Mutating a minibinder against TnpB from Arachidicoccus

The binder covers a surface made of two neighbouring strands, the loop between them, the N-terminal segment and a few helical residues of its target, the IS66 family insertion sequence element accessory protein TnpB (possibly just one domain of it). Every structure and outcome here comes from computation, and none from an assay.

Target sequence: MGMIALTNSCRYFVYQEFCNMRMSFNGLGGLVNNHMDANLLSGDIFIFINRRKNQCKLLRYCDDGFELYHKKLTKGTFEVPASGEIEAFQLQLMLSGIVVDKFKKKNRFYLKNVG

Starting binder, 75 residues: SLEERVEAVEQRYQRIARRNEAEFGITIEVQVVDVEVEELPDGGKIVDVFVDLIVTGENINDVIHVERIMHVPPQ

Computed backbone of the complex, before any changes:
């Protein structure tokens, strides 16, 4: 979850259709290029969620390369934001797997992205 | 060389791991678990390095799967 520094210096985009988590980098890049009003090379973070809402992938370009993160929840589901563009705190909440009436947030950590 | 580029990717995630260990009081082990290479017609390559970040700490055990994808230009 904290592998990426969540700042206001980049934008966070949730793809608005469910994605098969078996999609490769090339497939996900194609979705960005063909279906999102955003620049794949901008350094913005593109977020893809499966139909079961228990897996996500995050794609970004940095330091002359791409990074693709994959997280699978062992329990519960992501709370998918209604907006295509989201704030950093919304992404952090989503990645934490916070479910109403559950308190798993004290086991989370936050990674700084220092490139 | 390919080996040098894979080592650079490992070192990238080692640096990220060390910074986050200090901030959150956790241990992060970095393991390169696979490398895939696609040869391009011009002699360049697409290199996909698969890295697992194994996070341990008090009341936490997690694995984060990361791919670092890079273009290596022709020699």
């Amino acid at each position: 979850m904290g592998m990426i520094a969540l700042t206001n210096s980049c934008r966070y985009f949730v793809y608005q259709e469910f994605c098969n988590m078996r999609m490769s980098f090339n497939g996900l890049g194609g979705l960005v290029n063909n279906h999102m009003d955003a620049n794949l090379l901008s350094g913005d973070i593109f977020i893809f969620i499966n139909r079961r809402k228990n897996q996500c992938k995050l794609l970004r370009y940095c330091d002359d390369g791409f990074e693709l993160y994959h997280k699978k929840l062992t329990k519960g589901t992501f709370e998918v934001p209604a907006s295509g563009e989201i704030e950093a705190f919304q992404l952090q909440l989503m990645l934490s797997g916070i479910v109403v009436d559950k308190f798993k947030k004290k086991n989370r950590f936050y990674l700084k992205n220092v490139g | 060389s390919l080996e040098e580029r894979v080592e650079a990717v490992e070192q990238r995630y080692q640096r990220i791991a060390r910074r986050n260990e200090a901030e959150f009081g956790i241990t992060i082990e970095v393991q390169v678990v696979d490398v895939e290479v696609e040869e391009l017609p011009d002699g360049g390559k697409i290199v996909d390095v698969f890295v697992d970040l194994i996070v341990t700490g008090e009341n936490i055990n997690d694995v984060i799967h990361v791919e670092r994808i890079m273009h290596v230009p022709p020699q």

The binder's third strand pairs, backbone to backbone, with target Phe66, Leu68 and His70, while its first helix lies alongside. Each variant is made from the working design, the best so far, and compared with it.

Problem. What is the predicted effect of R12V on binding?

Solution. Negative, and strongly so. Binder Arg12, on the first helix, forms salt bridges with target Asp63 and Glu67, though it also lies near the like-charged target Arg60. With valine, the binder cannot be placed reliably. A short, uncharged side chain presumably leaves the acids without their partner.

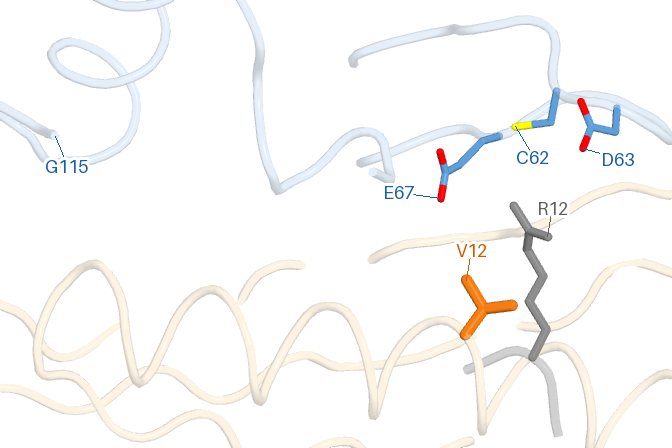
R12V near target Cys62, Asp63 and Glu67, with the old side chain gray, the new one orange and target residues blue. Only one of the repeated predictions is pictured each time, with dashes for its possible hydrogen bonds; the discussion ignores those that don't recur across predictions.

Problem. Is R19P+E23D+L53A expected to hold onto the target as well as before?

Solution. No, it holds less well in the model, and its position is uncertain. On the binder's helix, Arg19 rests against target Val114 and Glu23 forms a salt bridge with target Lys112; on its second strand, Leu53 touches target Met3. Proline tends to break helices and the other replacements shorten side chains, but their effects cannot be separated.

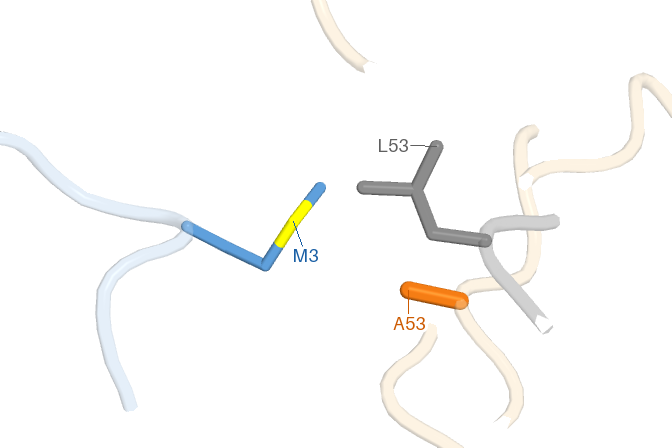
L53A beside target Met3.

Problem. Does R19E+H65E+R68K make this a weaker binder in the prediction?

Solution. Yes, weaker, with no dependable placement. Besides reversing the charge at binder position 19, it alters the pairing strand, where His65 bonds through its backbone to target His70 and Arg68 hydrogen-bonds to the backbone of target Cys62 and Asp63. Lysine may reproduce arginine's bonds poorly, though any of the mutations could be responsible.

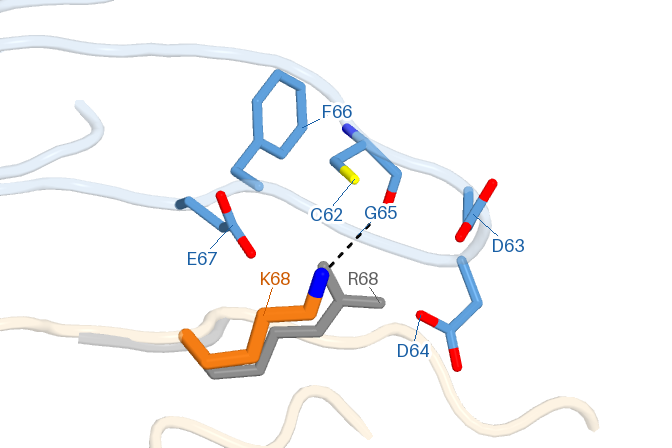
R68K beside target Cys62 through Glu67.

Problem. Could N20L boost the predicted affinity?

Solution. No, it likely stays level. Binder Asn20, on the helix, touches target Leu111 and hydrogen-bonds to the backbone of target Lys112. Leucine gives up these contacts and only grazes target Met3, but the binder shifts and its Ile16 meets target Gly2. The losses and gains seem to cancel, and the starting sequence remains the working design.

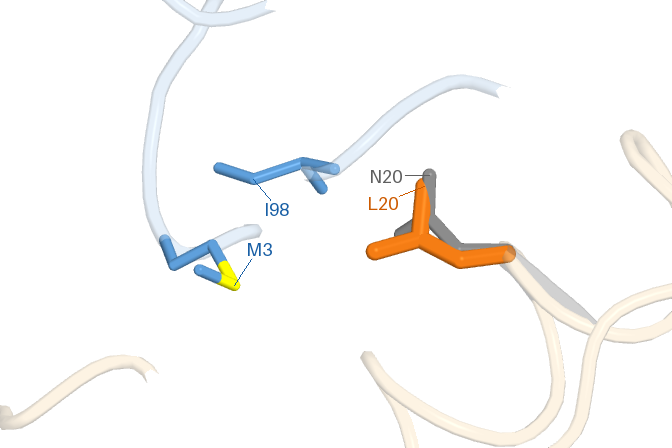
N20L near target Met3 and Ile98, with the old binder laid onto the new pose.

Problem. Compared with the working design, has R12K+R68Q improved modelled binding?

Solution. No, it has declined sharply, and no trustworthy complex emerges. Both binder arginines address the target's acidic loop around Asp63. Lysine keeps the charge at 12 without the broad guanidinium group, and glutamine removes the charge at 68. Either change, or both, could be the cause.

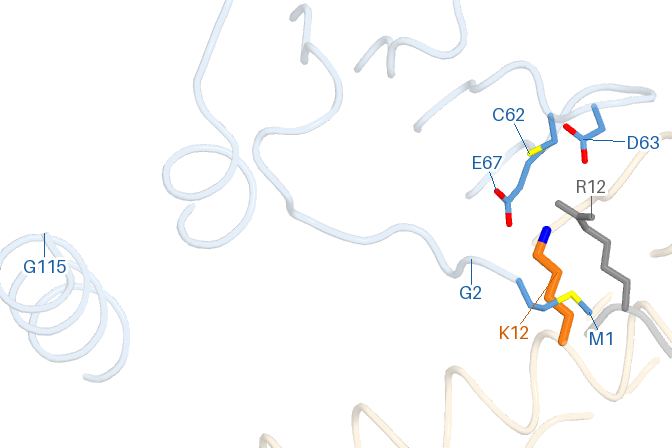
R12K near target Cys62, Asp63 and Glu67.

Problem. True or false: Y13F strengthens predicted binding.

Solution. True, it improves. Binder Tyr13, on the helix, touches target Met3 and hydrogen-bonds to target Glu67. Phenylalanine, lacking the hydroxyl, simply lies against that glutamate, and the binder resettles. Binder Arg68 gains a salt bridge to target Glu67, binder Phe24 reaches target Phe103, and binder Arg12 is no longer close to target Arg60, although binder Leu53 loses target Met3. The new arrangement plausibly outweighs the lost hydrogen bond. Y13F enters the working design.

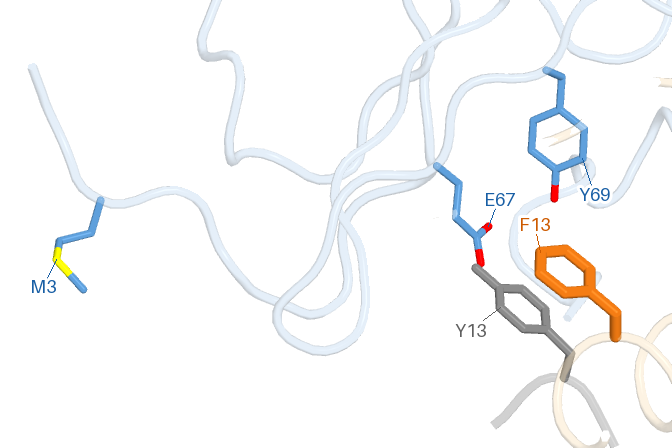
Y13F beside target Met3, Glu67 and Tyr69.

Problem. What is the computed effect of F13D on binding?

Solution. Negative, by a wide margin. Binder Phe13 lies against target Glu67, whereas the aspartate variant finds no convincing position. Removing the ring and putting one acid beside another probably costs packing and adds repulsion.

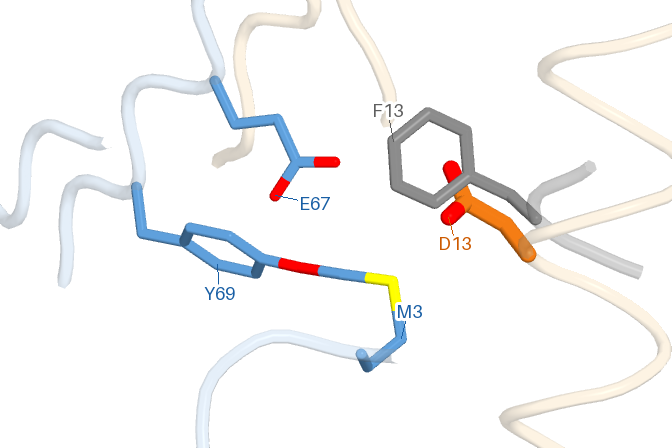
F13D beside target Met3, Glu67 and Tyr69.

Problem. Does the modelled E4D+N20D variant still hold onto the target as well as before?

Solution. Yes, and even better. Binder position 4, early in the helix, has no lasting target contact before or after. Asn20 also has none in the working design, but Asp20 touches target Gly2 and hydrogen-bonds to the backbone of target Met3. The binder shifts, and its Leu53 regains Met3. A carboxylate is a good acceptor for exposed backbone NH groups, which makes N20D the likelier contributor, though it is not tested alone. Both mutations are kept.

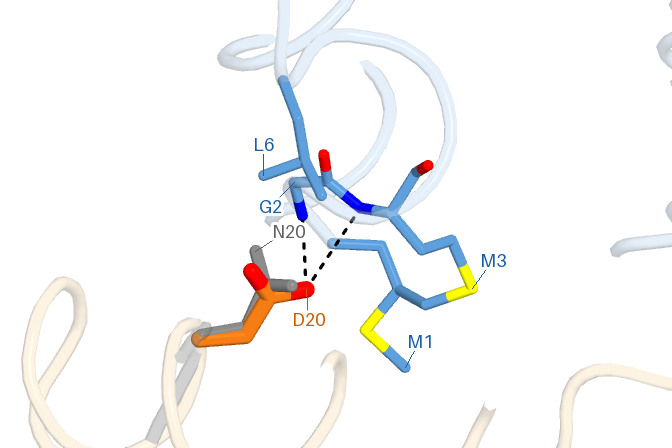
N20D near target Met1, Gly2 and Met3, with the old binder laid onto the new pose.

Problem. Is R12F+E23N predicted to be a weaker binder?

Solution. Yes, much weaker, and its placement is unreliable. Binder Glu23 has no steady contact by now, while Arg12 rests on target Asp63 and pairs with both that acid and target Glu67. Phenylalanine cannot form salt bridges, so suspicion falls on position 12, in line with the valine result.

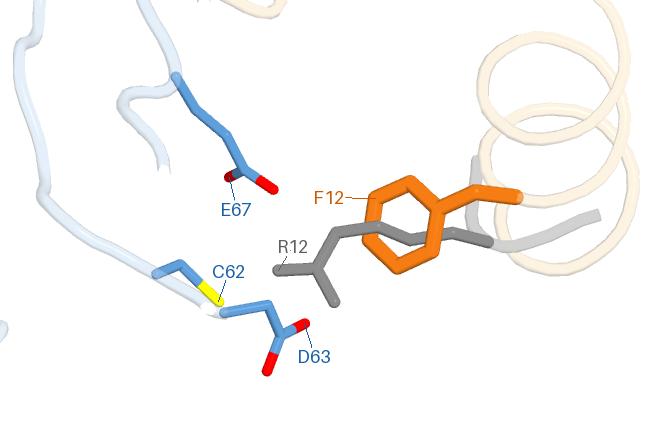
R12F beside target Cys62, Asp63 and Glu67.

Problem. Could R12M+H65L raise the computed affinity?

Solution. No, it likely falls steeply, and the model cannot settle on a complex. Methionine offers much of the length of binder Arg12 but no charge for the target's acids. Binder His65 pairs with target His70 through backbone atoms that leucine also has, so the lost salt bridges are the more obvious explanation, though not an isolated one.

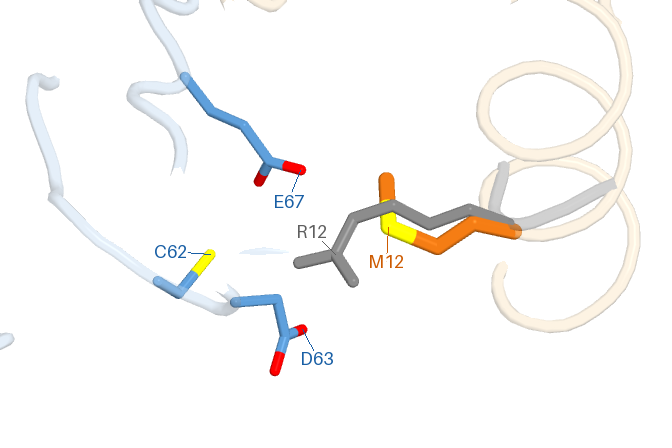
R12M near target Cys62, Asp63 and Glu67, with the variant laid onto the earlier design's pose.

Problem. Against the working design, has E10R+R19V+E23Q improved predicted binding?

Solution. Yes, it has improved. None of these positions on the binder's helix touches the target consistently, either before or after, although the binder shifts. The contacts do not explain the gain, and no single mutation can claim it. All three are carried forward.

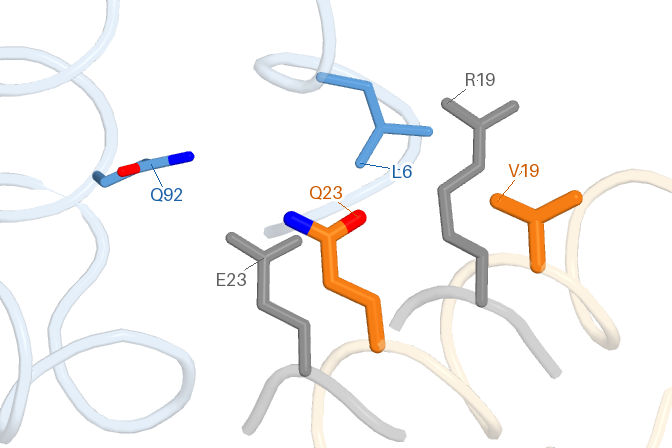
E23Q and R19V, with target Leu6 and Gln92.

Problem. True or false: R12K strengthens binding in the model.

Solution. False; it gets much weaker. Binder Lys12 still forms salt bridges with target Asp63 and Glu67, but no longer lies snugly against Asp63 as arginine does. Positive charge alone is apparently not enough. Arginine's flat guanidinium group, with its several hydrogen-bond donors, may fit the pair of acids better than lysine's compact tip.

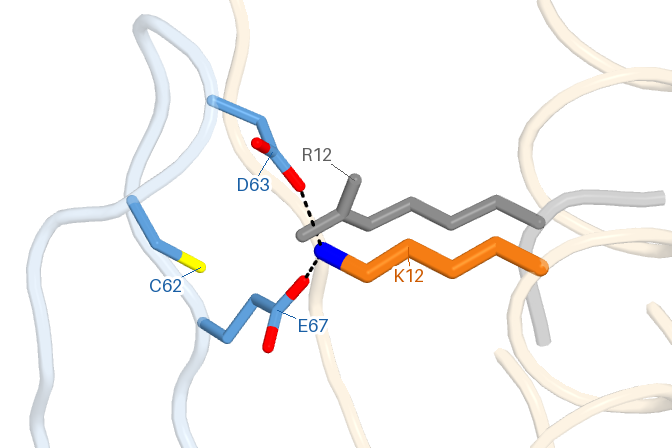
R12K beside target Cys62, Asp63 and Glu67.

Problem. How is I16V expected to affect binding?

Solution. Neutral. Binder Ile16, on the helix, rests against target Met3. The smaller valine touches both Gly2 and Met3, while binder Leu53 loses its contact with Met3. Either branched hydrophobic residue seems to serve here, and the working design keeps isoleucine.

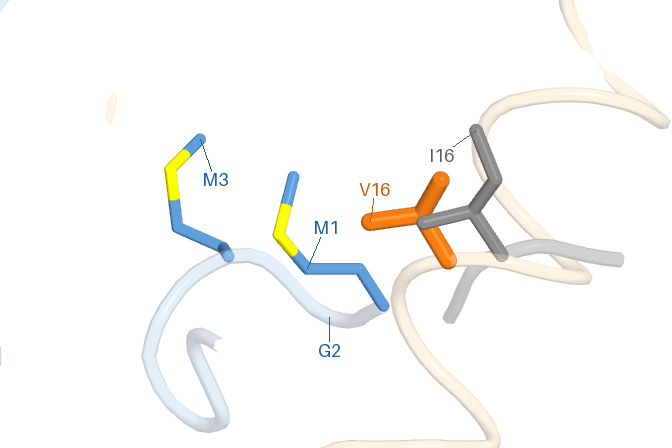
I16V beside target Met1, Gly2 and Met3.

Problem. Is the E67F variant predicted to hold on as well as before?

Solution. No, far less well, and its position becomes doubtful. The binder's own Glu67 sits in the pairing strand, bonding through its backbone to target Leu68 and resting against that residue. Phenylalanine might seem a natural neighbour for leucine, but its bulky ring may crowd the strands and disturb their pairing.

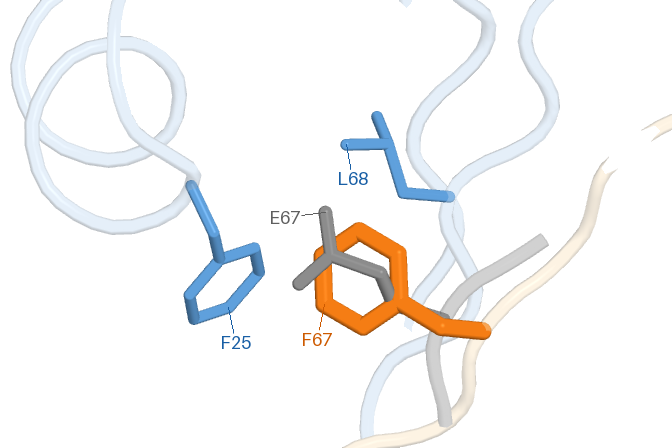
E67F near target Phe25 and Leu68.

Problem. Does E67I+R68E make for a weaker binder in the model?

Solution. Yes, considerably weaker, with no credible placement. Isoleucine puts a branched hydrophobic group opposite target Leu68. Glutamate replaces binder Arg68, which bonds to the backbone of target Cys62 and Asp63 and forms a salt bridge with target Glu67. A negative charge among the target's acids is a plausible cause, but the isoleucine may contribute too.

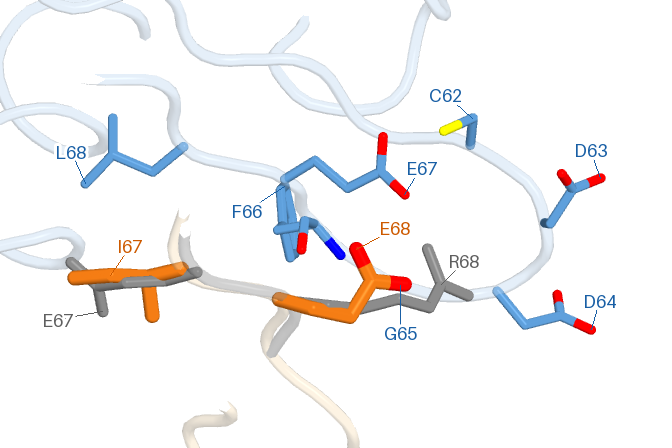
R68E and E67I beside target Cys62 through Leu68, with the variant laid onto the earlier design's pose.

Problem. Could D48S boost the modelled affinity?

Solution. Yes, it likely does. Binder position 48, on the second strand, has no regular target contact as either aspartate or serine. The only contact that changes is a loss, as binder Glu67 stops resting against target Leu68, so the contacts leave this gain unexplained. D48S joins the working design.

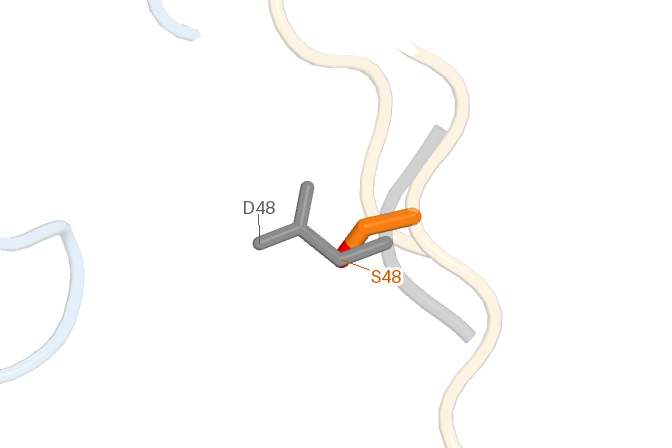
D48S, with no target residue close enough to be drawn.

Problem. Relative to the working design, has L53F improved computed binding?

Solution. No, it has declined. Binder Leu53 and its replacement both touch target Met3, so no lost contact accounts for the drop. The larger, stiffer ring may simply fit this space less comfortably.

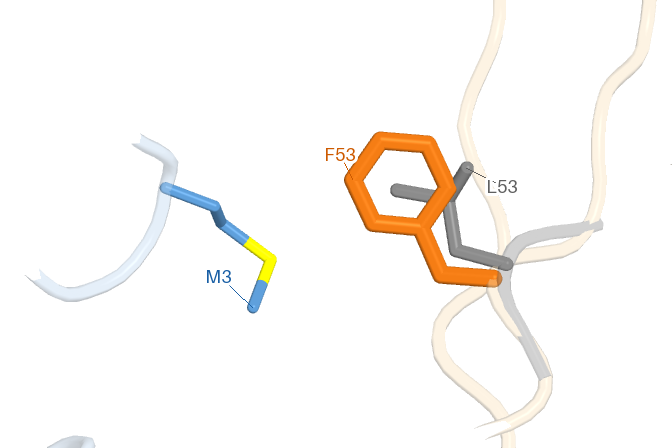
L53F beside target Met3.

Problem. True or false: E67T strengthens predicted binding.

Solution. False; it is essentially unchanged. Binder Thr67 keeps the backbone pairing with target Leu68, although binder Ile69 loses its packing against target Phe66. Threonine suits strands, and the glutamate's charge appears dispensable. The working design keeps Glu67.

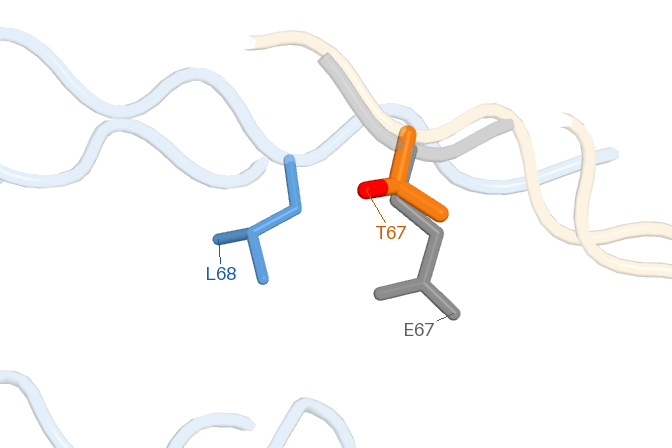
E67T beside target Leu68.

The best design overall carries E4D+E10R+Y13F+R19V+N20D+E23Q+D48S. It is predicted to bind far better than the starting binder, and its interface is modelled with confidence.

Final sequence: SLEDRVEAVRQRFQRIARVDEAQFGITIEVQVVDVEVEELPDGGKIVSVFVDLIVTGENINDVIHVERIMHVPPQ

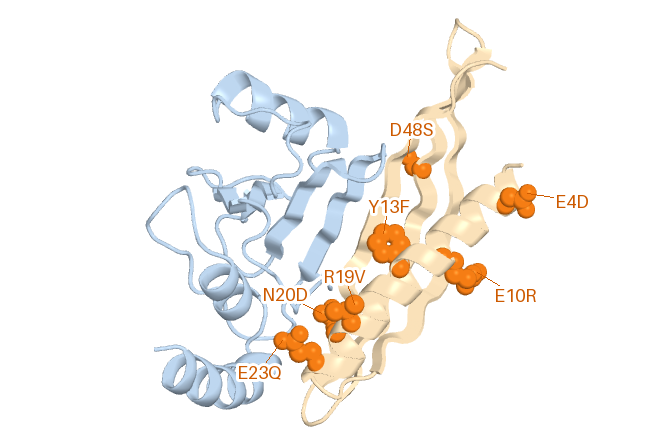
The whole final complex, with the target pale blue, the binder pale orange and side chains that differ from the start as orange spheres.

The predictions favor a binder that pairs a strand with target Phe66, Leu68 and His70, using binder positions 69, 67 and 65. Position 67 accepts glutamate or threonine. Along this strand, binder Ile69 rests on target Phe25 and Phe66, binder Ile64 and Val66 on target Tyr69, and binder Asp62 pairs with target Lys71, though none of these four is varied.

At the acidic patch of target Asp63 and Glu67, the predictions favor arginine at binder position 12, where even lysine falls far short. Arg68 also looks worth keeping, although it is only ever changed alongside other residues. Position 13 does best with phenylalanine, which lies against target Glu67 and Tyr69 in the final model.

The target's N-terminal segment appears to suit aspartate at binder position 20, which in the final model bonds to the backbone of target Met3, Ile4 and Ala5. Around it are hydrophobic binder residues: isoleucine or valine at 16, Val19, Phe24 and Leu53. The predictions argue against replacing binder Arg12, putting aspartate at 13, or introducing a bulky phenylalanine at 53 or 67.